# Mutations of a minibinder against a HIT domain-containing protein

Target, a HIT domain-containing protein: MATPPSGLYARAMNDPAPETPARETGFALDPRLDGDTVPVGDLALSSVLLMNDARHPWLILVPRRAGMVEIADLSEADAAALMAEIRIASRVLLEVAKPDKINVGTLGNMVAQLHVHVIARFASDPAWPGPVWGQGTRIPYPPHAAQALLERLRTAFAAA

Starting minibinder, 66 residues: DDDDDEEGDYYLLIFEKNKKTGEPDPNAAPPWLYAKTKKELDKILRELEEKSNKDPDKDYEVYLLQ

A model of the two together, with the target as the first chain:
Amino acid sequence: MATPPSGLYARAMNDPAPETPARETGFALDPRLDGDTVPVGDLALSSVLLMNDARHPWLILVPRRAGMVEIADLSEADAAALMAEIRIASRVLLEVAKPDKINVGTLGNMVAQLHVHVIARFASDPAWPGPVWGQGTRIPYPPHAAQALLERLRTAFAAA
Amino acid sequence: DDDDDEEGDYYLLIFEKNKKTGEPDPNAAPPWLYAKTKKELDKILRELEEKSNKDPDKDYEVYLLQ
């Protein structure tokens, strides 16, 4: 069986094509994602958003590439970068929330733009052991609490 | 019925701060906490009060979500 192209593996995430670009031409965040979230910051490929639902520690990663709706649409380099960023977001949530589990998923039935949920889960959370989608009623963060949480998250991302 | 404190979904956000500086504690406990009954909620709130009373440098900012 042939080995993967050495260029992709050998590059690790420090030899980019794309280089650490902020945004590909034509990329715009879907209005529903924009409206339901609070921006945390940007990683090399993905924008990091906090879902405005205080019931769960819930991040969303959105690759900044125009026209991406499925994981399969990503180049091999971008798919590897996205996985690395999912690992970073997971470590941030493990540190900040100290959860029992991390759930990772991408669901495009309502918002087609590719986005990845990274969610901290607790055995005590009311949705446990089920997924958070379709469970209960969203509770927005009080603004002051959102700001305090964003500061913790941004600090954790900077140290990641 | 003595279980009138029925199951509910109580969501709390709890932020620990240094009382003298107002600065967040970098080793603070995670903000998210859950209770399934009013009884559990009251226990959590009581325990936070006790922790603050035991440590004169600690304060807690608590949000009880609806």

The site combined target helices carrying Val96, Ala145, Leu149 and Arg152 with loops around Arg55, Pro126 and Tyr141. The binder met it with three strands and adjoining loops. Its second strand placed Trp32 among target Pro57, Val96, Phe122 and Leu149, and Tyr34 against target Phe122 and Ser124 to Pro126.

All structures and effects on binding described here were computed, not observed. Each design was made from, and compared with, the best one so far, called the working design.

## P30D and W32Y

With P30D and W32Y, the design was far inferior by the score, and no reliable complex emerged. Binder Pro30 had rested on target Ala97 and Lys98, while Trp32 had hydrogen-bonded to target Tyr141 and the Ala54 backbone. Adding charge and shrinking the ring may both have disturbed this largely nonpolar region.

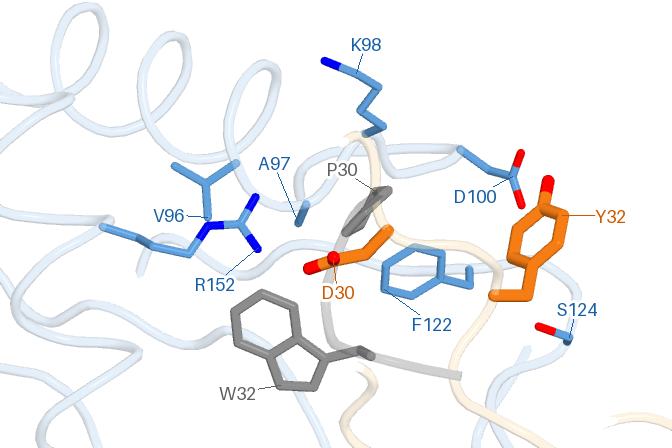
W32Y and P30D overlaid on the earlier pose near target Val96, Lys98 and Phe122, with old side chains gray, new ones orange and target residues blue. Throughout, dashed lines are the polar contacts of just the one model drawn; the text goes by what most predictions agree on, which may be fewer bonds.

## Y11F and Y63H

Pairing Y11F with Y63H proved far inferior. Binder Phe11 kept the tyrosine's contacts with target Arg55, Pro126 and Ile139. His63, on the third strand, retained target Ala145 but lost Pro142 and a hydrogen bond to His144, making its smaller ring the likelier cause. Binder Asp9 also left target Pro126.

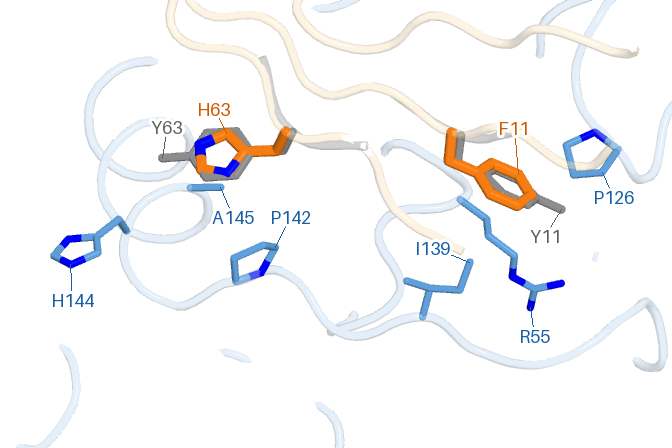
Y11F and Y63H with target Arg55, Pro126, Pro142 and His144.

## A28F, A29Q and Q66N

The score rated A28F, A29Q and Q66N together as far inferior, and the binder's placement became uncertain. Its Ala29 backbone had hydrogen-bonded to target Arg152, which Ala28 only brushed, so larger side chains may have crowded the loop. Terminal Gln66 had merely grazed target Ile139.

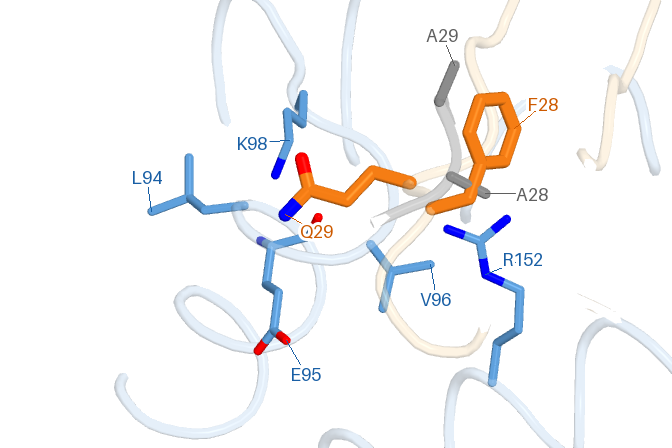
A29Q and A28F overlaid on the earlier pose near target Val96, Lys98 and Arg152.

## Y11A, P30V and Y34N

Y11A, P30V and Y34N gave a far inferior design with no dependable pose. Besides changing the loop proline, they removed both binder rings that lay against target Pro126, and Tyr34's hydrogen bond to the target Arg55 backbone. Alanine and asparagine probably covered too little surface.

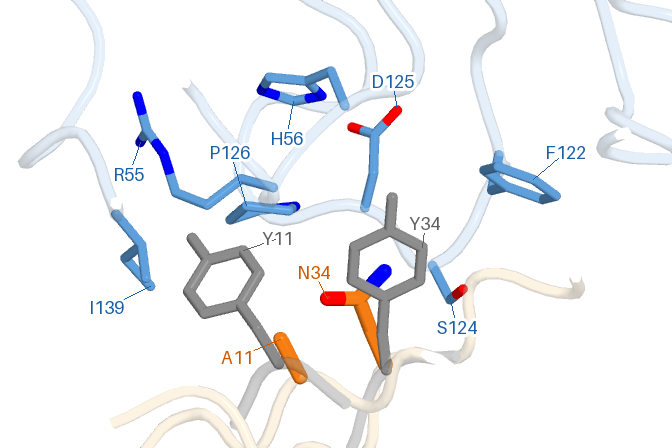
Y34N and Y11A with target Arg55, Phe122 and Pro126.

## Y11R, W32R and Y34R

The arginine set Y11R, W32R and Y34R was far inferior by the score and could not be docked with confidence. Three aromatic contacts gave way to flexible, charged chains, plausibly ill-suited to nonpolar packing and to the nearby target Arg55.

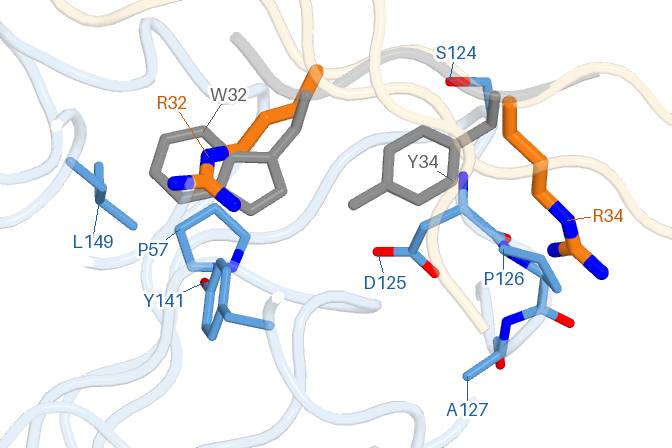
W32R and Y34R overlaid on the earlier pose near target Pro57, Pro126 and Tyr141.

## Y34V, E61L and Q66S

Combining Y34V, E61L and Q66S produced a far inferior design whose pose was unresolved. Valine lacks the reach and hydroxyl of binder Tyr34, and leucine cannot reproduce Glu61's hydrogen bond to target His144. Either loss could have mattered.

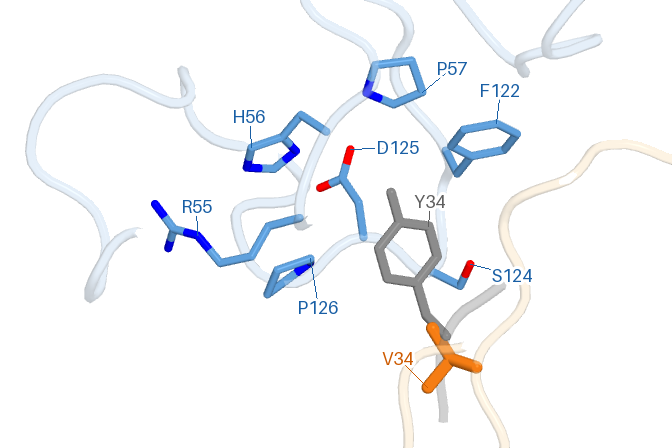
Y34V with target Arg55, Phe122 and Pro126.

## Y11H, L13I and W32R

Y11H, L13I and W32R also came out far inferior, without a trustworthy complex. Binder Leu13 had lain against target Tyr141, and isoleucine is a conservative substitute. Putting a charge in Trp32's hydrophobic pocket seemed the harshest change, though it was not isolated.

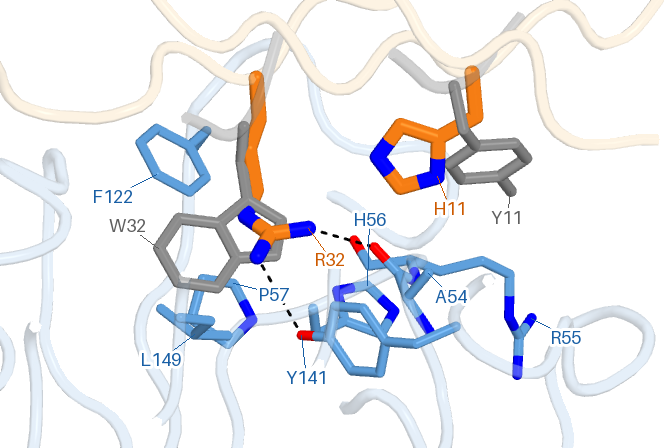
W32R and Y11H with target Arg55, Pro57, Phe122 and Tyr141.

## P30V and W32F

With P30V and W32F, the design was superior by the score and became the working design. Binder Val30 left target Ala97 and Lys98 for Val96, Leu149 and Arg152, and formed a backbone-to-backbone hydrogen bond with Val96. Phe32 gave up both tryptophan hydrogen bonds but sat among target Ala54, His56, Pro57, Phe122, Tyr141 and Leu149.

The backbones of binder Pro26, Asn27 and Ala28 now hydrogen-bonded to target Arg152. Binder Asp9 and Pro31 lost their packing, and Tyr34 its bond to target Arg55. Valine has the backbone NH that proline lacks, and the smaller ring may have made room for the loop to settle.

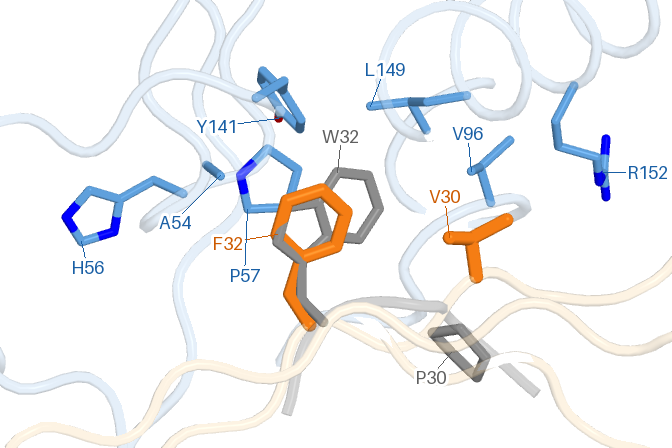
W32F and P30V with target Pro57, Val96, Leu149 and Arg152.

## D25S and F32W

Adding D25S and the reversion F32W made the design far inferior. Binder position 25 had no lasting target contact in either form. Trp32 regained its bond to the target Ala54 backbone, but binder Val30 lost target Leu149, and Pro26 its bond to Arg152. The larger ring appeared to compete with the rearranged loop.

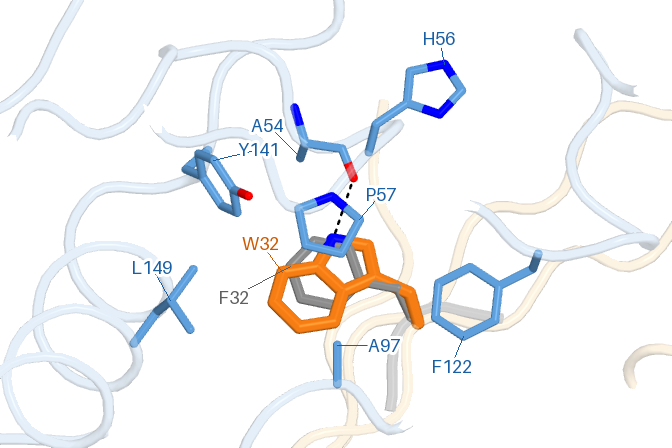
F32W with target Ala54, Ala97, Phe122 and Leu149.

## N27Q and A28P

By the score, N27Q with A28P was far inferior, and no firm pose was found. Both binder positions had offered backbone hydrogen bonds to target Arg152. Proline restricts backbone angles and may have bent the loop away.

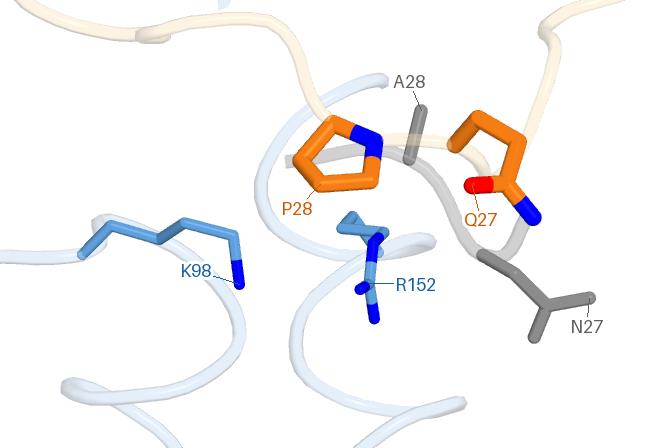
A28P and N27Q overlaid on the earlier pose near target Lys98 and Arg152.

## F32V, Y63N and Q66W

F32V, Y63N and Q66W yielded a far inferior design with uncertain docking. Valine probably underfilled the Phe32 pocket, while asparagine offered less surface than binder Tyr63 to target Pro142, His144 and Ala145. The terminal tryptophan's part was unclear.

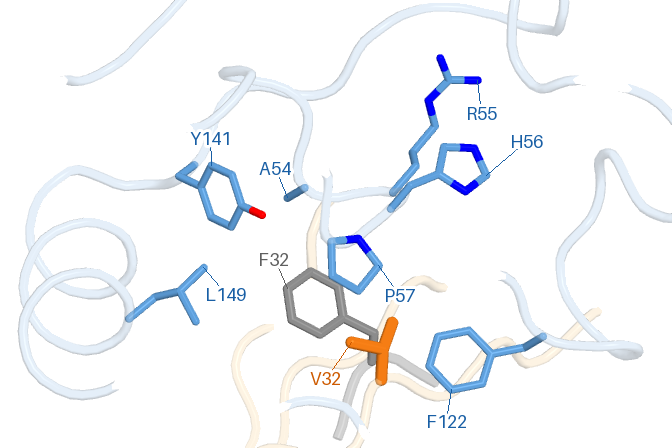
F32V overlaid on the earlier pose near target Pro57, Phe122 and Tyr141.

## A28L, F32Y and Q66N

The design carrying A28L, F32Y and Q66N was far inferior and lacked a credible pose. Leucine added bulk to the binder loop beside target Arg152, and tyrosine added a hydroxyl to a mostly nonpolar pocket. Their effects could not be separated.

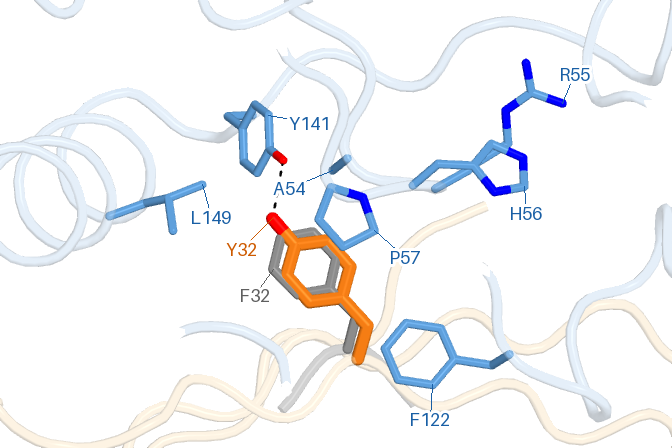
F32Y with target Pro57, Phe122, Tyr141 and Leu149.

## L13I, N27K and L41A

L13I, N27K and L41A together were superior by the score, and all three entered the working design. Binder Ile13 still met target Tyr141, and Lys27 kept the backbone bond to target Arg152. Position 41, in the binder's helix, made no steady target contact before or after, and binder Phe32 lost target Leu149. These contacts did not explain the gain, although isoleucine's preference for strands may have helped.

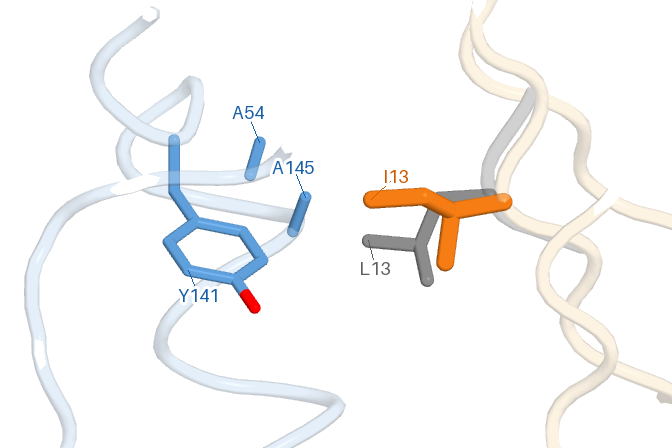
L13I with target Ala54, Tyr141 and Ala145.

## D9N, Y11F and D25Y

With D9N, Y11F and D25Y, the score was about level, and the working design was retained. Binder Asn9 loosened from target Pro126, and Tyr25 lost a marginal contact with target Arg152. Phe11 again preserved the tyrosine's packing, suggesting that the hydroxyl was dispensable and that Y63H drove the earlier loss.

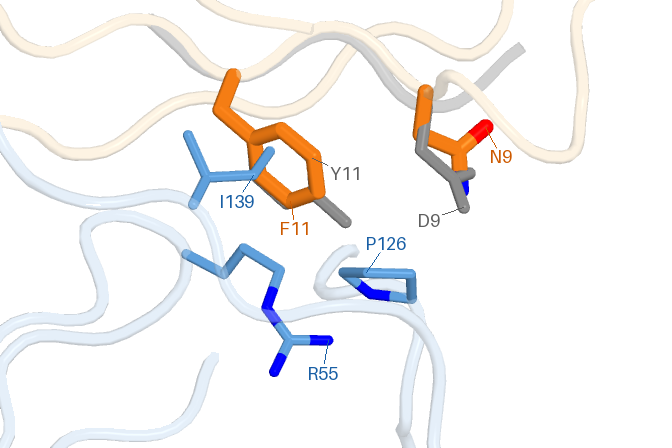
Y11F and D9N with target Arg55, Pro126 and Ile139.

## Y11R, F32R and Y34R

Introducing Y11R, F32R and Y34R left the design far inferior, with no convincing complex. Binder Tyr34, which had recovered its bond to the target Arg55 backbone, was lost along with the other two rings. Arginine seemed no more suitable here than in the starting binder.

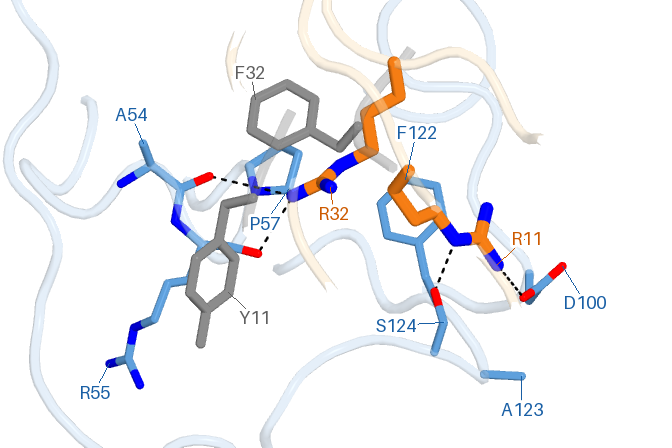
F32R and Y11R with target Arg55, Pro57 and Phe122.

## F15L, P26W and F32Y

F15L, P26W and F32Y were inferior by the score. On the first strand, binder Leu15 kept target Ala148 but lost Ala145 and Leu149. Trp26 kept its backbone bond to target Arg152 and added Ala148 and Glu151, while Tyr32 held its packing and hydrogen-bonded to target Tyr141. Binder Ile13 also reached target Ala54, and Glu61 bonded to target His144. Reduced helix coverage or the cost of burying a hydroxyl may have outweighed these additions.

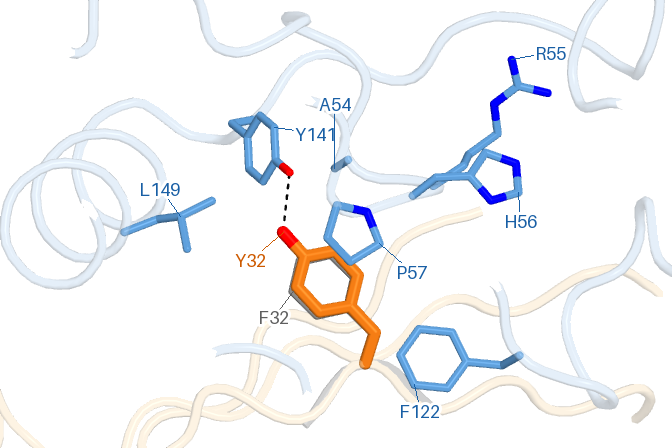
F32Y with target His56, Pro57, Phe122 and Tyr141.

## Y11H, K27L and A28D

The combination of Y11H, K27L and A28D was inferior. Binder His11 still met target Arg55, Pro126 and Ile139, and Leu27 and Asp28 kept their backbone bonds to target Arg152. The unchanged contacts left the decline unexplained, though histidine offers a smaller, more polar surface.

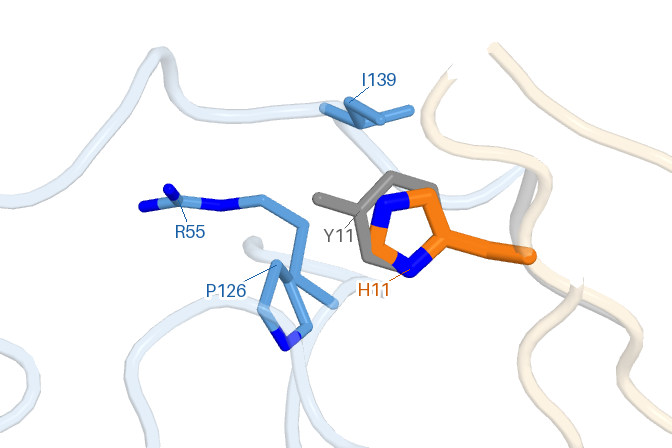
Y11H with target Arg55, Pro126 and Ile139.

## The resulting design

Best design overall: DDDDDEEGDYYLIIFEKNKKTGEPDPKAAVPFLYAKTKKEADKILRELEEKSNKDPDKDYEVYLLQ

It carried L13I, N27K, P30V, W32F and L41A, was far superior to the start by the score, and had a confidently predicted interface.

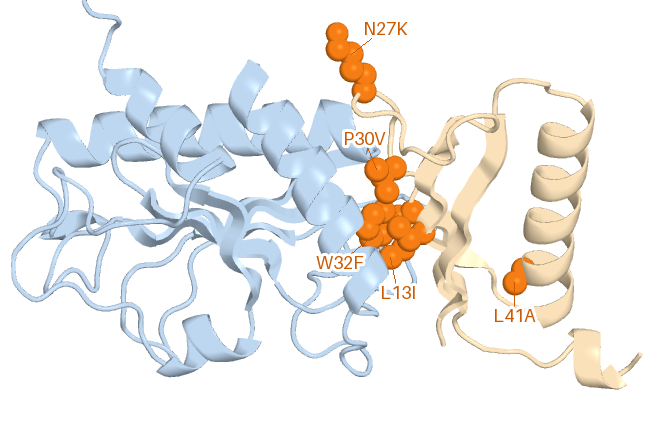
The whole final complex, with the target pale blue, the binder pale orange and side chains that differ from the start as orange spheres.

## What the predictions favor

The predictions favored phenylalanine at binder position 32, against target His56, Pro57, Phe122 and Tyr141, paired with Val30, whose backbone bonded to target Val96. The binder backbone at 26 to 28 engaged target Arg152, and every design replacing Ala28 with something larger was inferior.

Other rings completed the modelled interface: tyrosine or phenylalanine at binder position 11 over target Pro126 and Ile139, Tyr34 along target Phe122 and Ser124 to Pro126, and Phe15 and Tyr63 against the target helix around Ala145. Aliphatic Ile13 and Leu65 covered target Tyr141 and Pro142, respectively.

The predictions argued against shrinking these rings, replacing them with arginine, or using tyrosine or tryptophan at 32 alongside Val30. Extra hydrogen bonds from that side chain did not ensure stronger predicted binding. Because mutations always came in groups, each single-position preference remained an inference.